Fitting a nanobody to a Bacteroidaceae head-tail connector protein

The surface covered by this nanobody was a mostly helical patch on a head-tail connector protein from Bacteroidaceae. Acidic side chains lay beside small and hydrophobic ones, with the target's N-terminus close by.

The target sequence: MYISVDDLKRHLNIDYDEDDQYLTDLIDAAESAIELYIQQPLSNLADDDGNLPSDLKMAVRILAGGFYANREPAAFAASSEIPYGLTFLLIQRRKLS

The starting nanobody: QVQLVESGGGLVQAGGSLRLSCAASGSVSSILRMGWYRQAPGKQRDFLAVIFRIELELYADSVKGRFTISRDNAKNTAYLQMNSLKVEDTAVYYCAAYLYTIGGQEYWGQGTQVTVSS

Co-folded model of the target and the binder:
Amino acid sequence: MYISVDDLKRHLNIDYDEDDQYLTDLIDAAESAIELYIQQPLSNLADDDGNLPSDLKMAVRILAGGFYANREPAAFAASSEIPYGLTFLLIQRRKLS
Amino acid sequence: QVQLVESGGGLVQAGGSLRLSCAASGSVSSILRMGWYRQAPGKQRDFLAVIFRIELELYADSVKGRFTISRDNAKNTAYLQMNSLKVEDTAVYYCAAYLYTIGGQEYWGQGTQVTVSS
């Protein structure tokens, strides 16, 4: 994972620990969805210290935060794709095959 | 710590259907997601579908609408329902599981052959 639970908690203004496992699942899902959209692993875009570029970090936070705000993962599964507003962050990172 | 066993592969005519199964055993409570991949001879392994512990499903564009991933938590088993099969779907199909640990770990099954004849 490139975004920590603590990073996401700061983004969402969460100051308690009870959701940490759920937030881990949300970060995993968000990073995986971004990899699918850009058609390459995030490891290709991380620096030597394992840090993602700022635009990709923000995309993960926004997507995972959107999952958290809905509080109904099945409702997110029904839409299943990157929200339109995030595609502008990600499209220039998309690897052509 | 996790073992994956695929089953359900075989020979099928184009337009037909198959259902693949992937039974997980071992430390199964640590699995964050389970996915299906395939590899045709001389080609790279391709992502097909993944299902998360939170029940989100993601699909490669090439199989969206034809393939469906699901899971049975009581059996620790993921399924891939493959409909409207094409000759181009001929490959070895692999199940994978991703566990969150320090550094993360992926586990892979041995693969099951799917052959689609015209």

Residues are numbered sequentially along each chain, not by an antibody convention. At the outset, the binder's CDR1 loop rested L32 against target D28, while R33 formed a salt bridge with D28 and a hydrogen bond with target S32. CDR2 covered the target from Y22 to A33 and reached A77, and Y100 in CDR3 lay against target M1 and T24.

Every structure and binding outcome here was predicted by computation, not measured. At each step a script made mutations in the template, meaning the best design so far.

1. The F52P and Y100V variant had a higher predicted affinity than the starting nanobody. In CDR2, proline kept the phenylalanine's contacts with target D28 and A29 but not S32, and in CDR3, valine kept target M1 but not T24. The whole binder shifted: its L32 reached M1, and its R33 exchanged the hydrogen bond to S32 for a backbone hydrogen bond to D28 and contact with target E31. Smaller side chains may have let the loops settle more comfortably. This variant became the template.

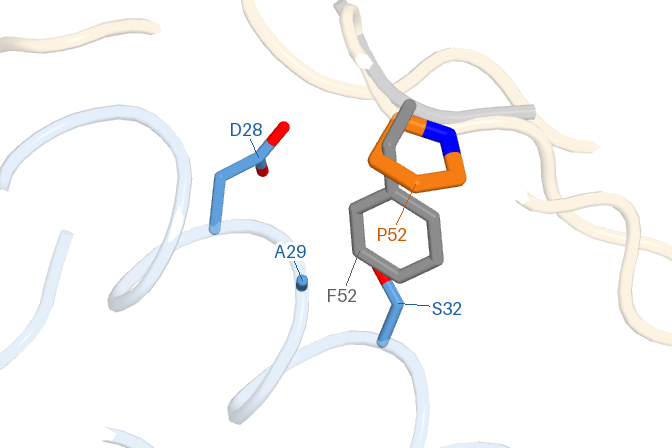
F52P beside target D28, A29 and S32, with the old binder laid onto the new pose, the old side chain gray, the new one orange and target residues blue. Throughout, dashed lines are the polar contacts of just the one model drawn; the text goes by what most predictions agree on, which may be fewer bonds.

2. The L56K and L58F form was predicted to grip the target far less tightly than the template. Between them, these CDR2 leucines had covered target S32, L36, P73 and A77. The variant could not be placed reliably, but a charge and a bulky ring plausibly suited this largely nonpolar patch poorly. Both leucines stayed.

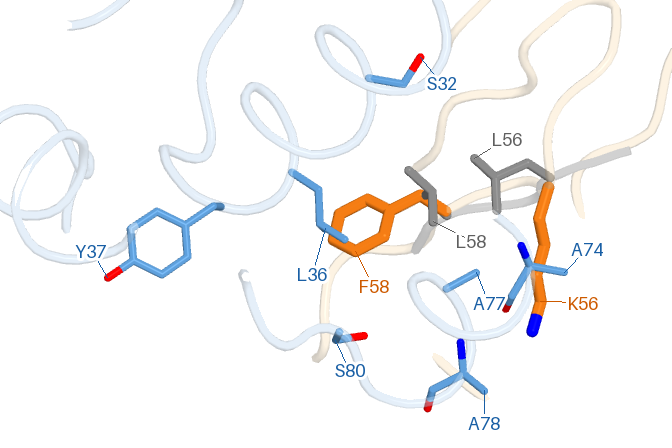
L56K and L58F, laid onto the template's pose, near target S32, L36, A74 and A77.

3. L32Q and R33Q sent predicted binding sharply down from the template's level. Binder L32 had touched target M1, T24 and D28, while R33 had formed salt bridges with D28, E31 and E35. No dependable pose emerged. Glutamine can make hydrogen bonds, but it offers neither leucine's greasy surface nor arginine's charge, and either loss could have mattered.

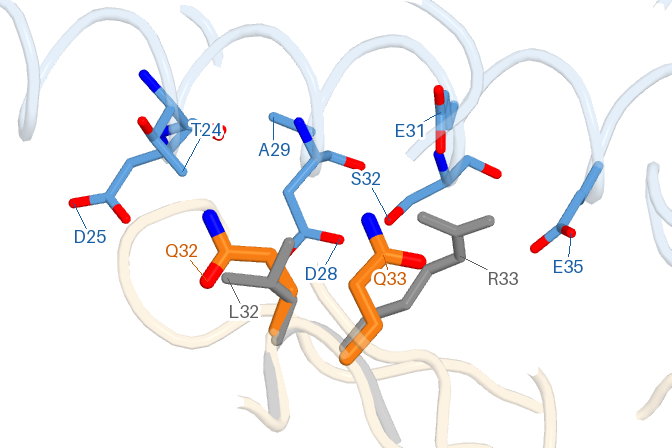
L32Q and R33Q, laid onto the template's pose, with target T24, D28, E31 and E35.

4. Following L32E and Y59N, the modelled complex showed severely impaired binding. Glutamate at binder position 32 lost the leucine's contacts with target M1 and T24 and put a negative charge next to D28. Position 59 in CDR2 only grazed target L36 before and after, so repulsion and lost packing at position 32 seemed the likelier causes.

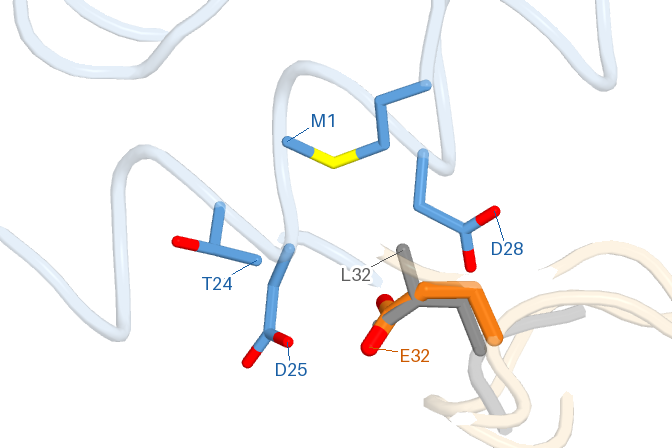
L32E among target M1, T24, D25 and D28.

5. The L32H and L56Y variant's computed affinity was far below the template's. Histidine touched the same target residues as L32 had, whereas tyrosine left target P73 and A77 for A78. Binder P52 also lost target A29 and I102 lost M1, although G104 gained a backbone hydrogen bond with M1. The large ring may have unsettled CDR2, but the more polar histidine could have contributed too.

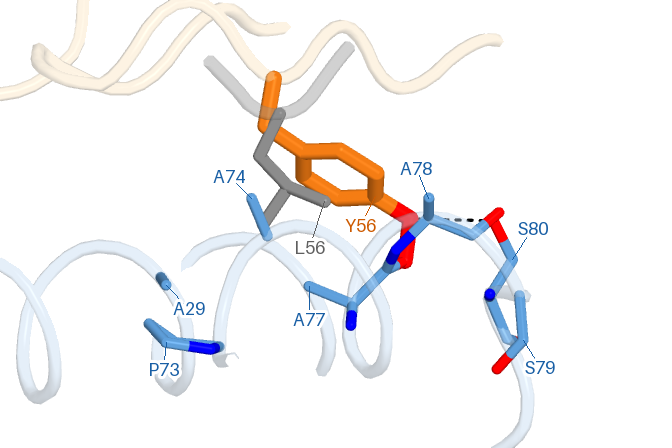
L56Y with target A29, P73, A77 and A78.

6. The E55P and L56M form was expected to hold the target more tightly than the template. Methionine traded target P73 and A77 for A29 and F76, and binder L58 reached F76 as well. Position 55 went from no stable contact to brushing target A74, and binder G104 gained a backbone hydrogen bond with M1. A flexible hydrophobic chain may have fitted this patch better, or proline may have steadied CDR2. Both mutations were carried forward.

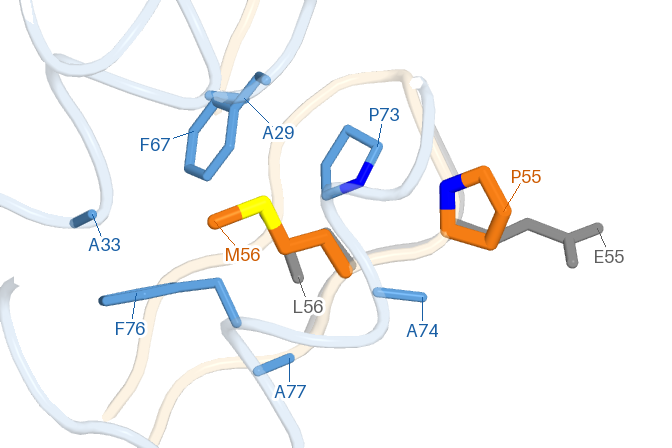
E55P and L56M near target A29, P73, A74, F76 and A77.

7. With L32E and R33E on the binder, predicted binding fell far below that of the new template. The original CDR1 pair had converged on target D28, with the arginine also pairing with E31 and E35. The variant found no trustworthy pose, probably because acidic side chains now faced an already acidic helix.

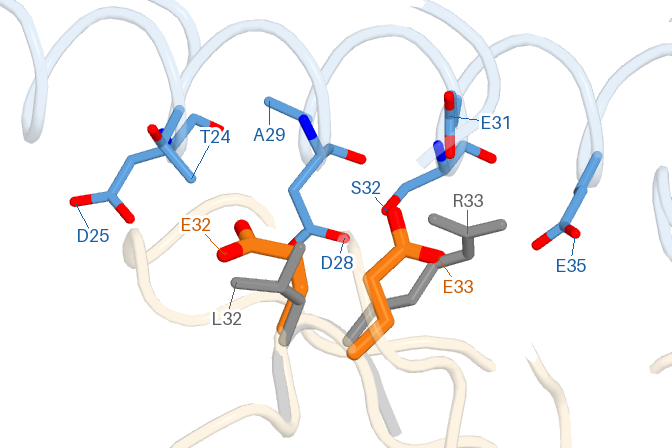
L32E and R33E, laid onto the template's pose, beside target D28, E31 and E35.

8. After T101K and E106D, the complex showed essentially unchanged binding in the prediction. Binder position 101 bonded to target M1 through its backbone, which lysine could supply just as threonine had. The shorter aspartate preserved the hydrogen bond from position 106 to target S43. Binder G104 lost its bond with M1 at no evident net cost, and the template stayed as it was.

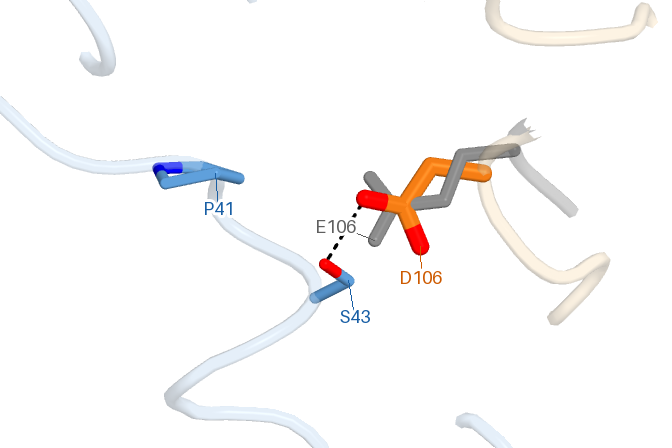
E106D beside target P41 and S43.

9. The Y98L and Q105E variant's predicted affinity exceeded the template's. In CDR3, tyrosine had only skimmed target E35 and P41, whereas leucine settled against M1 and Y2. Position 105 made no lasting contact in either form. Elsewhere, the backbone hydrogen bond to target D28 passed from binder R33 to R53, V100 lost M1, and binder E106 came near the like charge of target E35. The new hydrophobic packing probably outweighed these costs, and both mutations joined the template.

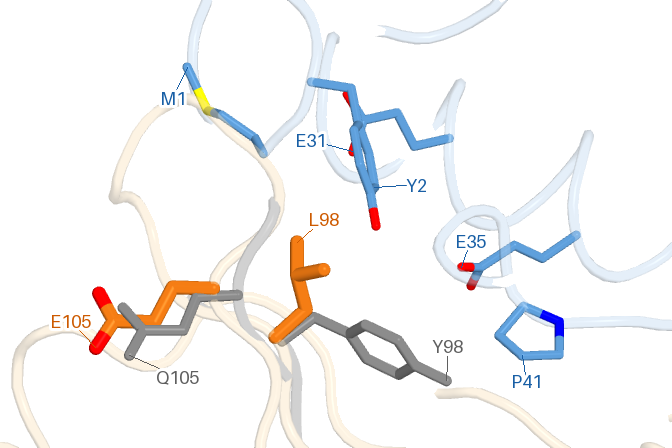
Y98L and Q105E with target M1, Y2, E31, E35 and P41.

10. The R33G and Y59W form gripped far less tightly than the template, according to the prediction. Glycine removed the side chain that had bridged target D28, E31 and E35, and tryptophan added bulk where tyrosine had scarcely met target L36. With no reliable pose to inspect, the missing salt bridges were the most plausible explanation.

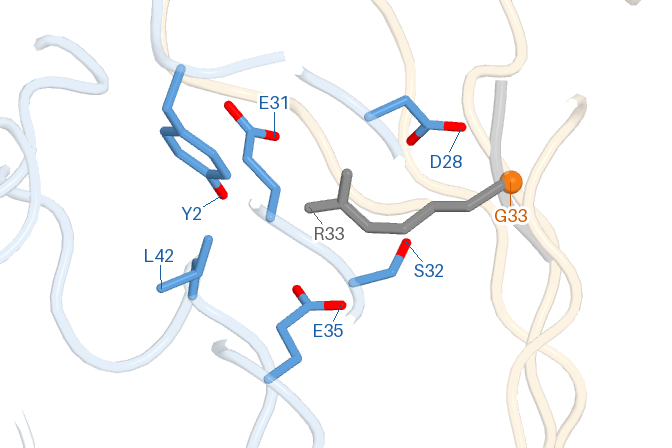
R33G, laid onto the template's pose, with target D28, E31, S32 and E35.

11. R33N and L58I took computed binding steeply down relative to the template. Asparagine is short and neutral, a poor substitute for arginine among the target's acids. Isoleucine branches closer to the backbone than leucine, which had fitted against target S32, A33, L36, F76 and A77. The variant's placement was uncertain, and either mutation could have been responsible.

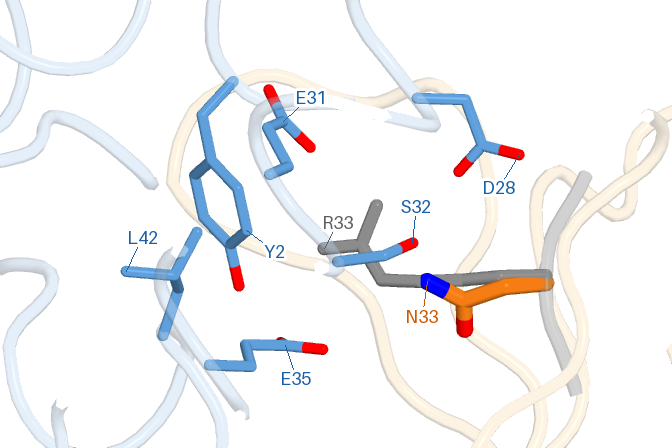
R33N, laid onto the template's pose, near target D28, E31, S32 and E35.

12. Following L98Y and I102D, the complex showed weaker predicted binding. The restored tyrosine gave up target M1 and Y2 for its former glancing contacts, and aspartate only brushed target M1 and S4, where isoleucine had packed. Binder R33 and V100 recovered the contacts lost in step 9, but apparently these did not make up for a looser hydrophobic hold on the N-terminus.

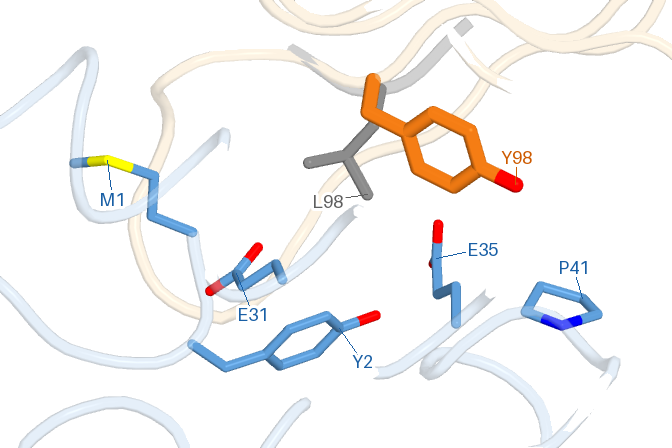
L98Y among target M1, Y2, E31, E35 and P41.

13. The L98A and G104Y variant's modelled affinity was lower than the template's. Alanine no longer reached target M1 and Y2, and tyrosine leaned on target G50 in place of glycine's backbone hydrogen bond with M1. Since that bond had disappeared without obvious harm in step 8, the lost leucine was a reasonable suspect, though it was not tested alone.

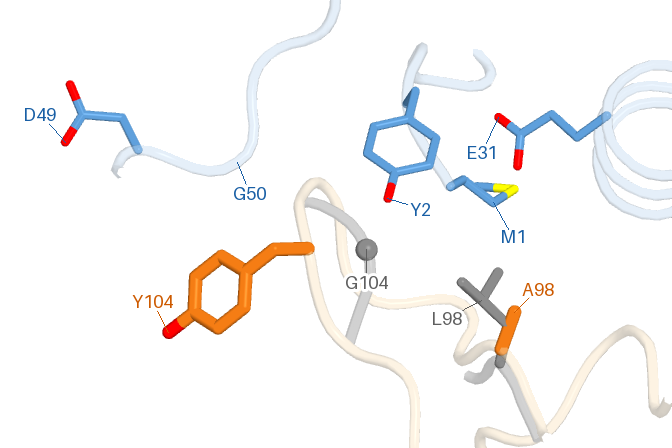
L98A and G104Y with target M1, Y2, D49 and G50.

14. The L32F and I54M form was predicted to hold on much less tightly than the template. Phenylalanine kept target D28 but exchanged M1 for T24, while methionine in CDR2 kept target D25 and lost A29 and P73. Binder L98 also parted from M1. Both replacements were hydrophobic, suggesting that shape mattered here as well as greasiness.

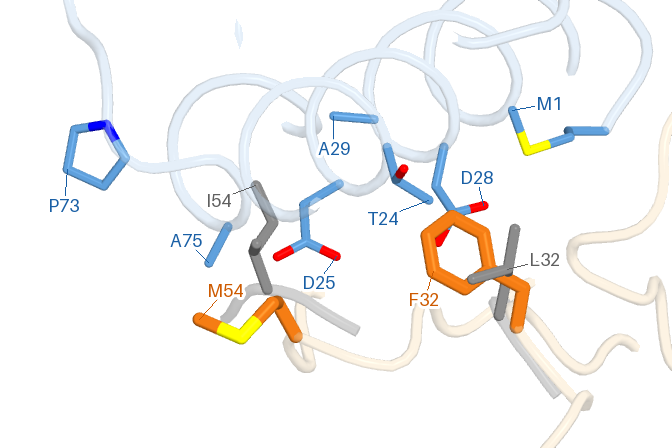
L32F and I54M near target M1, T24, D25, D28, A29 and P73.

15. With L58V and G103S on the binder, predicted binding dropped far beneath the template's. The shorter valine retained target S32 and L36 but lost A33, F76 and A77. In CDR3, serine made only faint contacts where glycine had bonded to the backbone of target M1. Binder R33 and V50 also lost their packing on S32, and F47 on L36, so the loosening appeared to spread along the helix.

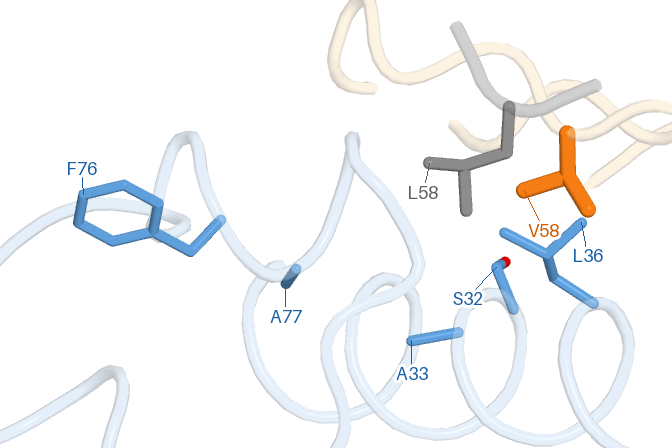
L58V with target S32, A33, L36, F76 and A77.

16. After V50A and G104D, the complex showed greatly impaired binding in the model. Binder V50 had rested on target S32, and G104 had bonded to the backbone of M1. Alanine may have left a gap, or aspartate may have strained a turn suited to glycine, but there was no credible pose to distinguish these ideas.

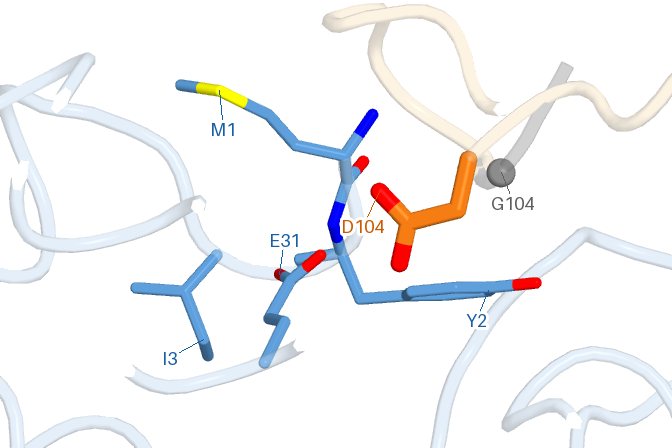
G104D, laid onto the template's pose, beside target M1, Y2, I3 and E31.

The best design overall was the template established in step 9, carrying F52P, E55P, L56M, Y98L, Y100V and Q105E. It was predicted to bind far better than the starting nanobody, and its interface was modelled with confidence.

Its sequence: QVQLVESGGGLVQAGGSLRLSCAASGSVSSILRMGWYRQAPGKQRDFLAVIPRIPMELYADSVKGRFTISRDNAKNTAYLQMNSLKVEDTAVYYCAALLVTIGGEEYWGQGTQVTVSS

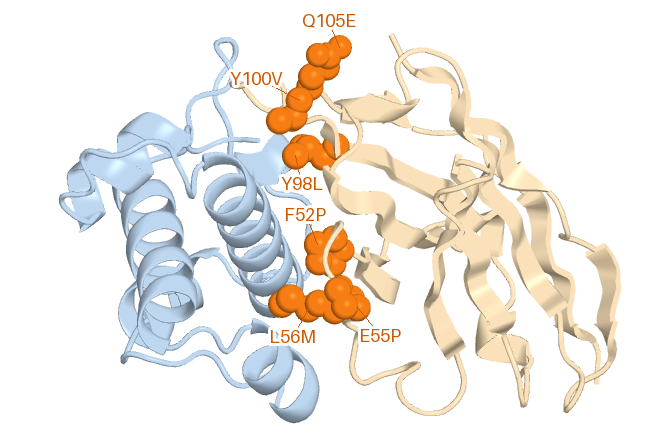
The whole final complex, with the target pale blue, the binder pale orange and the side chains that differ from the start as orange spheres.

Against this target, the predictions favored a positive charge flanked by well-fitted aliphatic side chains. Binder R33 supplied the charge to target D28, E31 and E35, with L32 beside it against M1 and D28. Every variant that replaced either residue fared far worse, although mutations always came in pairs.

In CDR2, the favored set was V50, P52, I54, M56 and L58, a nonpolar surface covering the target helix from D25 to L36 and the neighboring P73, F76 and A77. In CDR3, the predictions favored hydrophobic L98 and I102 around the target's N-terminus, with the backbones of L99, T101, G103 and G104 hydrogen bonding to M1. Lysine at binder position 101 and aspartate at 106 were tolerated together.

The changes to avoid, by the same predictions, were acids at binder positions 32 and 33, loss of the arginine, and aromatic rings in place of the aliphatic residues at 32, 56, 58 and 98. Shortening the side chains at 50, 58 or 98, or replacing the glycines at 103 and 104, also accompanied weaker predicted binding.